# Nanobody variants against the head decoration protein of Mycolicibacterium peregrinum

Target, the head decoration protein: MSTDISVRSSSYQVEDRSWLVGTHGVDITPGITLDISKFTVVNGYIKSGQPLGKITATGLYGPYDNALSNGQEVCAGLLFSSVRAVDANGTALVKVGGARFIHGLVNTAKLPAAVDATGKADLPLIVWL

Starting nanobody, numbered sequentially along the chain: DVQLVESGGGLVQPGGSLRLSCAYSGSISDIVFMDWYRQAPGKERELVAGIIVAYEDYADSTNYADSVKGRFTISRDSAKNTVYLQMNSLKPEDTAVYYCNAVVYRDDEVYDYWGQGTQVTVSS

Every structure and binding effect described here was predicted by computer, not measured.

## CDR contacts with the target's strands and loops

Y55G, in CDR2, scored below the starting design. The tyrosine had rested against target V127 and L129, and the variant could not be docked with confidence. Glycine offers those hydrophobic residues no side chain and loosens the backbone, and either change could have hurt.

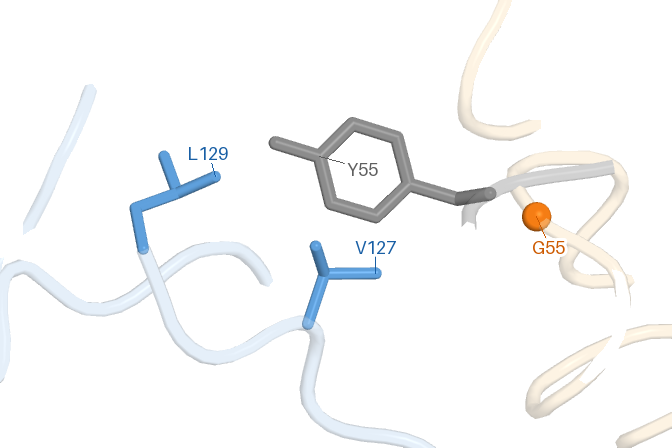
Y55G beside target V127 and L129, with old side chains gray, new ones orange and target residues blue in the close-ups. These views use one predicted model apiece and draw its polar contacts as dashes; only those that persist from model to model count as bonds in the text.

I52L/D112N was far inferior by the score. I52 in CDR2 had packed against target L125 and V127, while D112 in CDR3 had hydrogen-bonded to target H24. No reliable pose emerged, so the altered branching at 52 and the lost charge at 112 both remained suspects.

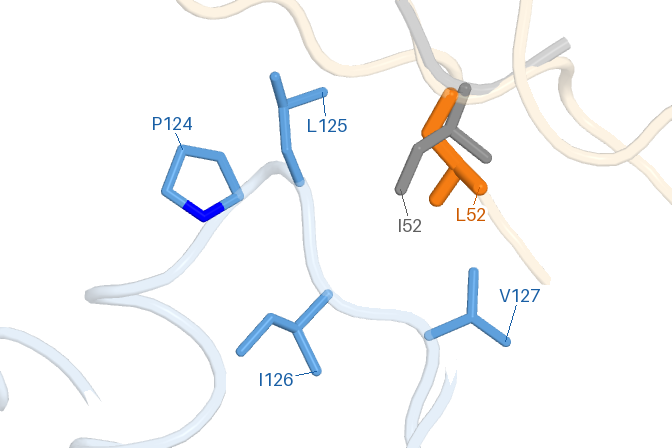
I52L near target P124, L125, I126 and V127, with the variant laid onto the earlier design's pose.

With F33L/D112I, the modelled interaction got much weaker. F33 in CDR1 had lain across target H24, H103, G104, L105, L125 and V127. Leucine lacks that broad, flat face, and isoleucine cannot make D112's hydrogen bond. Either loss might explain why the placement became uncertain.

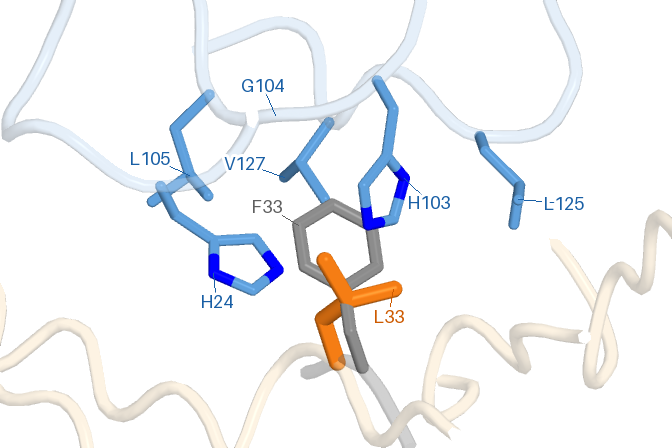
F33L among target H24, H103, G104, L105, L125 and V127.

Y105L, in CDR3, scored below the starting design. The tyrosine had covered target V21, L105 and L129. Leucine is hydrophobic too, yet gave no dependable pose, suggesting that this patch needs the reach or shape of a large ring.

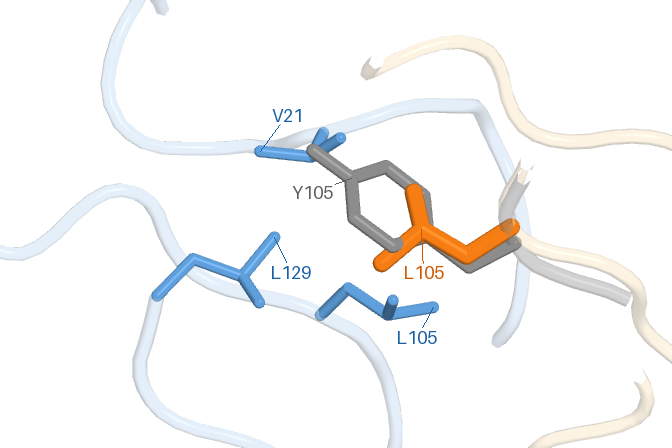
Y105L facing target V21, L105 and L129.

## The binder's aromatic side chains

F33V/Y58F came out far inferior by the score, with no clear binding mode. Valine is probably too short to span the surface under F33. However, Y58 in CDR2, which had leaned on target W128, also lost its hydroxyl, so the causes could not be separated.

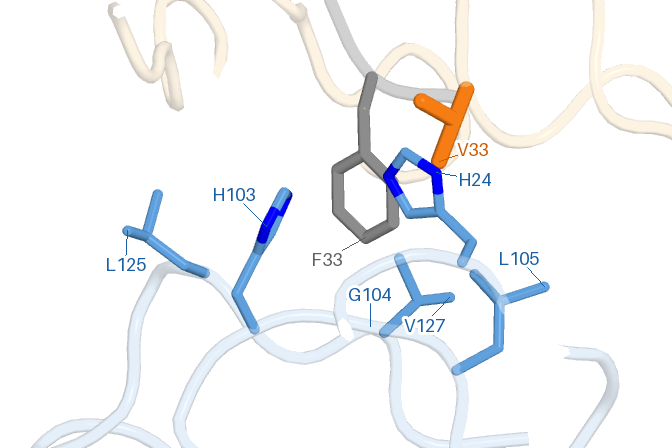
F33V with target H24, H103, G104, L105, L125 and V127.

Y58G/Y105F left the modelled interaction much weaker and the pose unresolved. Phenylalanine kept a ring for target V21, L105 and L129, whereas glycine removed the ring that had met target W128. The latter was the harsher change chemically, though it was not tested alone.

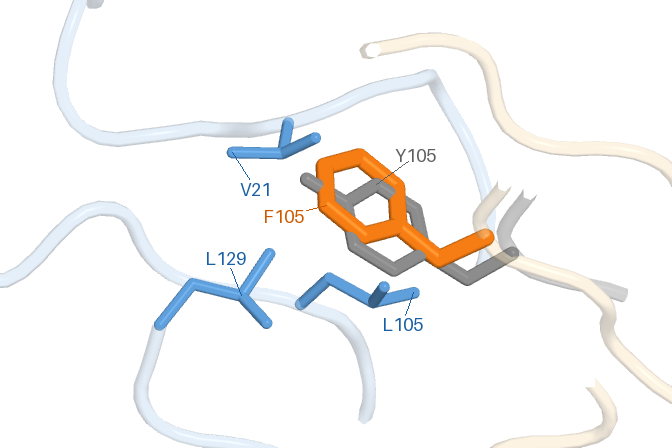
Y105F next to target V21, L105 and L129.

N101T/Y105H, both in CDR3, scored below the starting design. N101 had only grazed target H24. Histidine is smaller and more polar than tyrosine and may suit the greasy patch around target L105 poorly, but without a trustworthy pose neither mutation could be singled out.

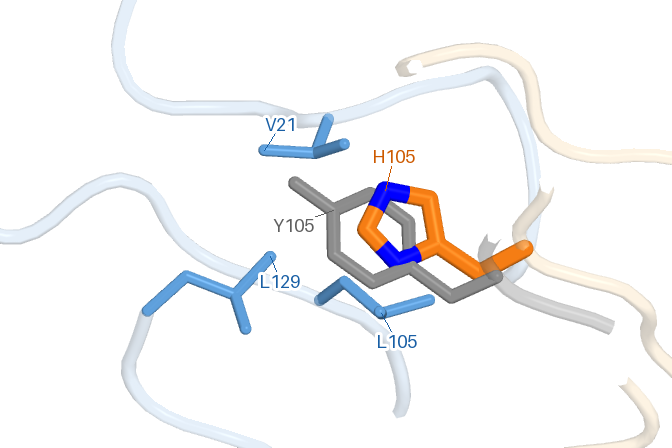
Y105H alongside target V21, L105 and L129.

The pairing F33L/Y58F scored far below the starting design and again could not be placed reliably. It kept a ring available for target W128 but gave up the one spanning target H24 to V127. Each aliphatic replacement of F33 had now fared badly, although always with a second mutation.

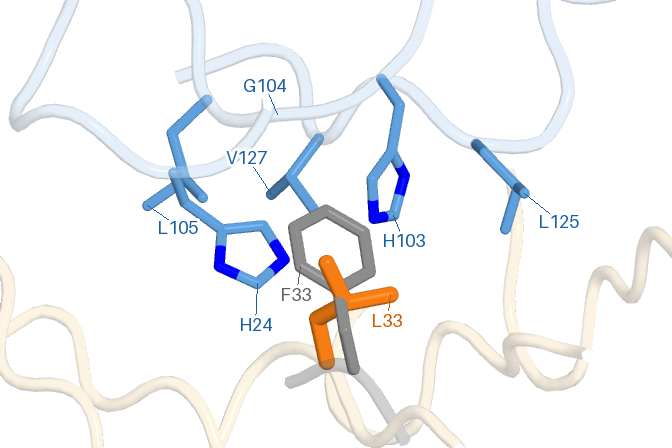
F33L set against target H24, H103, G104, L105, L125 and V127.

Y55F was far superior by the score and became the working design. The ring stayed on target V127 but no longer touched L129, and framework residue S61 gained a hydrogen bond to the backbone of target P124. Removing the hydroxyl may have let the binder settle slightly differently, though the contacts hardly explain so large a gain.

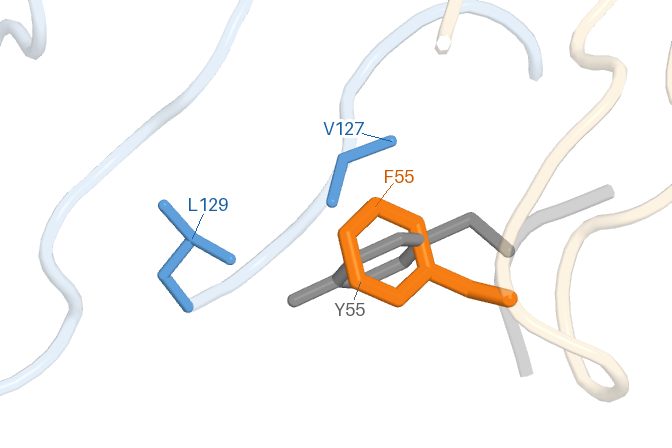
Y55F near target V127 and L129.

## Around the target's histidines and the hydrophobic rim

G50R/V110T scored far below the working design, with no convincing pose. G50 in CDR2 had just brushed target L125, and V110 in CDR3 had packed against target V21 and G22. A long, charged arginine might not fit at 50, while threonine made a nonpolar contact more polar.

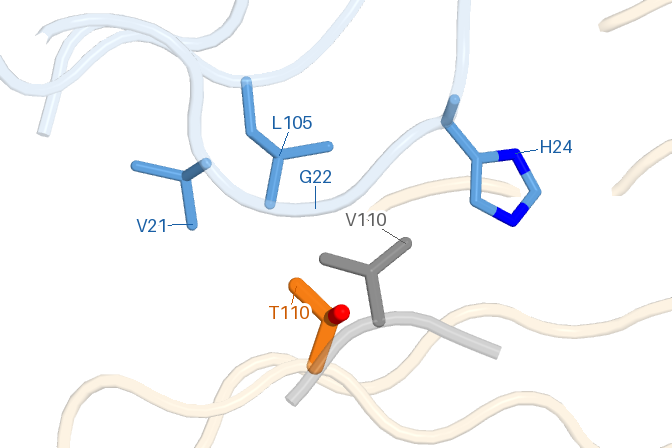
V110T with target V21, G22, H24 and L105.

F33Y/D112N made the modelled interaction much weaker, and the binder's position became uncertain. Tyrosine added a hydroxyl to the ring lying on target H24, H103, G104, L105 and V127, possibly without room for it. Asparagine again removed the charge from a hydrogen-bond partner of target H24.

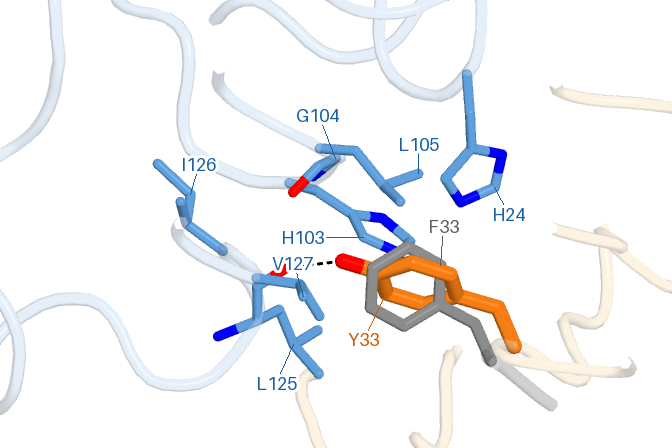
F33Y among target H24, H103, G104, L105, L125, I126 and V127.

D35Y, in CDR1, was far inferior by the score. The aspartate had hydrogen-bonded to target H24 and H103 and packed against the latter. No credible pose survived, plausibly because a bulky ring cannot stand in for a compact carboxylate between those histidines.

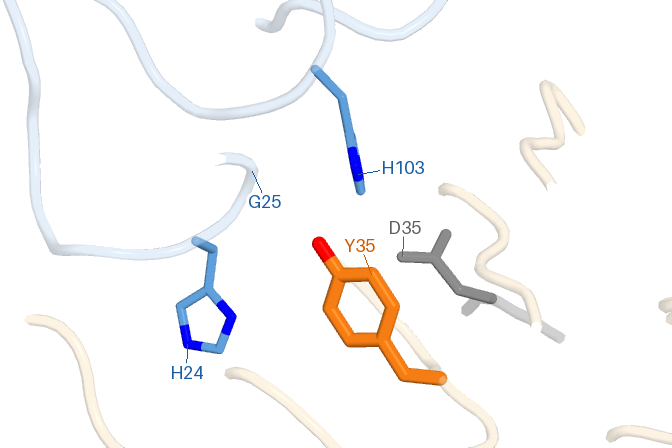
D35Y beside target H24, G25 and H103.

A54G, in CDR2, scored about level with the working design and was not kept. Neither residue touched the target consistently. Contacts appeared between binder V32 and target V127, binder F33 and target L125, and binder F55 and target L129, but they brought no predicted benefit.

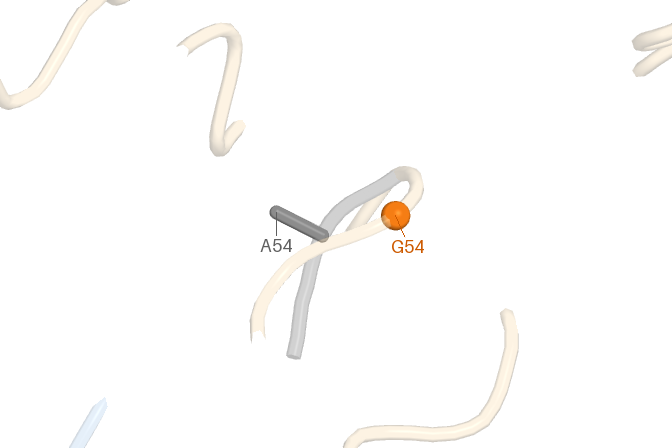
A54G, with no target residue close enough to be drawn.

Y105F on its own left the modelled interaction essentially unchanged, and tyrosine stayed. Phenylalanine retained target L105 and L129 and also reached V21, so the hydroxyl seemed dispensable. That pointed toward Y58G as the trouble in Y58G/Y105F, though the background differed.

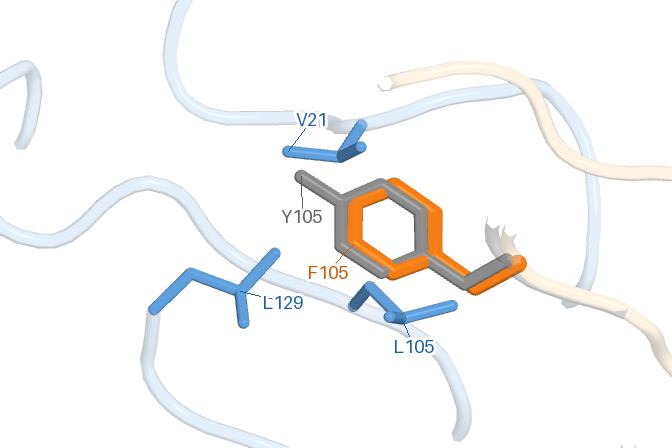
Y105F against target V21, L105 and L129.

D35S/G50Y scored far below the working design and yielded no firm pose. Serine is uncharged and probably too short to link target H24 and H103, and tyrosine added bulk where glycine had skimmed target L125. Either could have disrupted the fit.

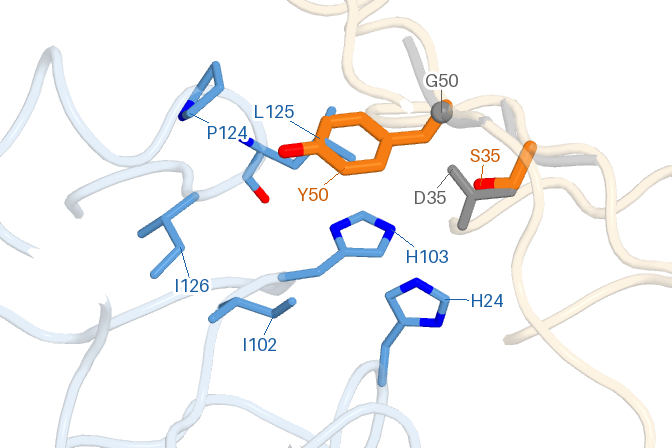
G50Y and D35S near target H24, I102, H103, P124, L125 and I126, with the variant laid onto the earlier design's pose.

With D35E, the modelled interaction got much weaker. Glutamate still hydrogen-bonded to both target histidines but stopped packing against H103. Binder F55 picked up target L129, while framework Y37 lost target I28 and binder S61 lost its hydrogen bond to target P124. The extra methylene probably displaced the binder, suggesting that length matters here as well as charge.

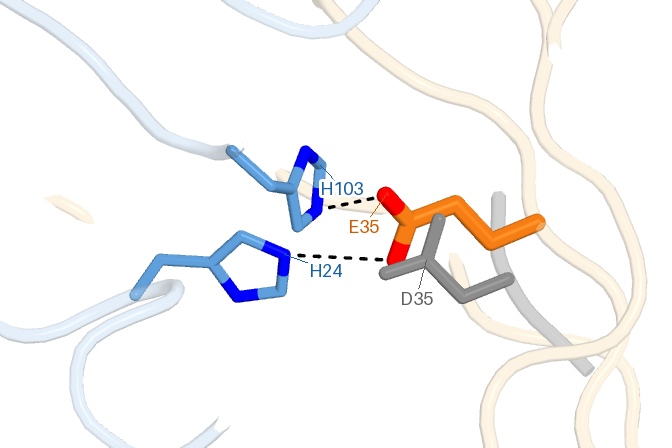
D35E facing target H24 and H103.

## Target H24 and the CDR2 loop

I28T/V103T was superior by the score and became the working design. Binder position 28, in CDR1, made no lasting target contact before or after. In CDR3, T103 kept valine's packing against target H24 and added a hydrogen bond to it. A similar shape with a hydroxyl suits a histidine neighbour, making this a plausible source of the gain, although I28T may have contributed.

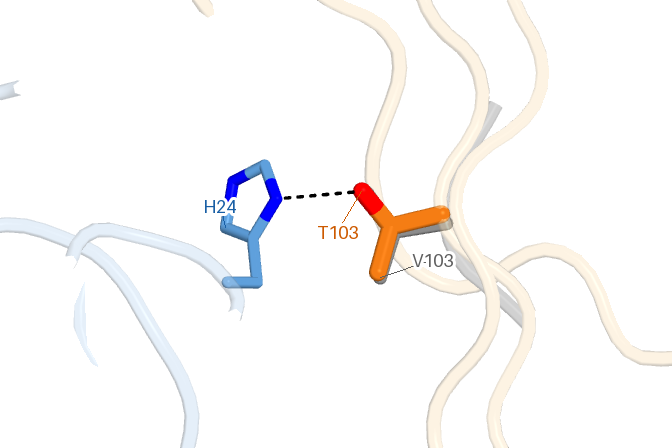
V103T next to target H24.

F55Y/D57E, both in CDR2, scored above the working design and was adopted. F55 had by then been touching target L105, V127 and L129, whereas the restored tyrosine touched only V127. Position 57 had no stable target contact with either acid, so the contacts did not explain the gain. Since Y55F had helped earlier, the preferred ring may depend on the surrounding sequence.

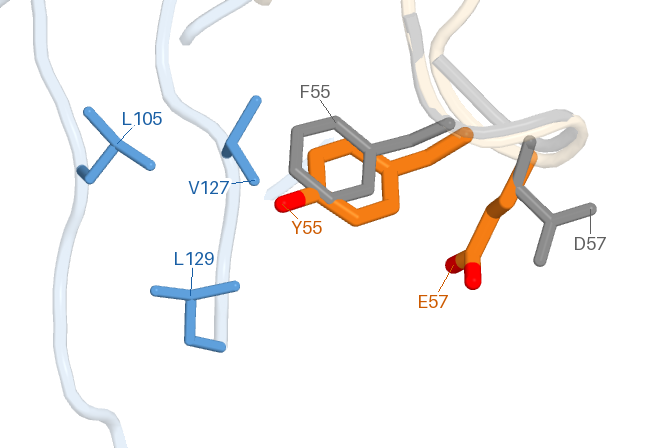
F55Y and D57E with target L105, V127 and L129.

## The interface as a whole

That variant was the best overall and scored far above the start, with a confidently predicted interface. Position 55 had returned to tyrosine, leaving I28T/D57E/V103T as the net change.

Final nanobody: DVQLVESGGGLVQPGGSLRLSCAYSGSTSDIVFMDWYRQAPGKERELVAGIIVAYEEYADSTNYADSVKGRFTISRDSAKNTVYLQMNSLKPEDTAVYYCNATVYRDDEVYDYWGQGTQVTVSS

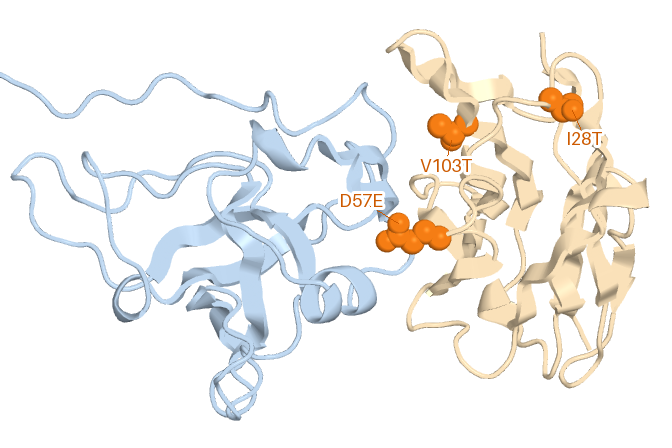
The final complex, with the target pale blue, the binder pale orange and side chains that differ from the start as orange spheres.

The predictions favored compact polar groups at the target's histidines: binder D35 linking H24 and H103, with binder T103 and D112 also hydrogen-bonding to H24. Position 35 was especially strict, tolerating neither tyrosine nor glutamate.

On the hydrophobic surface, they favored rings. Binder F33 spanned the histidines and the strand residues G104, L105 and V127. Binder position 55 suited tyrosine or phenylalanine against target V127, and position 105 accepted either over target V21, L105 and L129. Binder Y58 packed against target V127 and W128 and hydrogen-bonded to the W128 backbone.

Binder I52 on target L125 and V127, and binder V110 on target V21 and G22, supplied smaller nonpolar contacts. The framework took part too, with Y37 and L47 on target I28, S61 on target P124, and N63 on target P124 and L125.

The clearest things to avoid, by these predictions, were enlarging binder D35 and removing the ring at binder position 55 or 105. Replacing binder F33, I52, Y58, V110 or D112, or adding bulk at G50, also scored poorly, but only in paired mutations, so those cautions are less certain.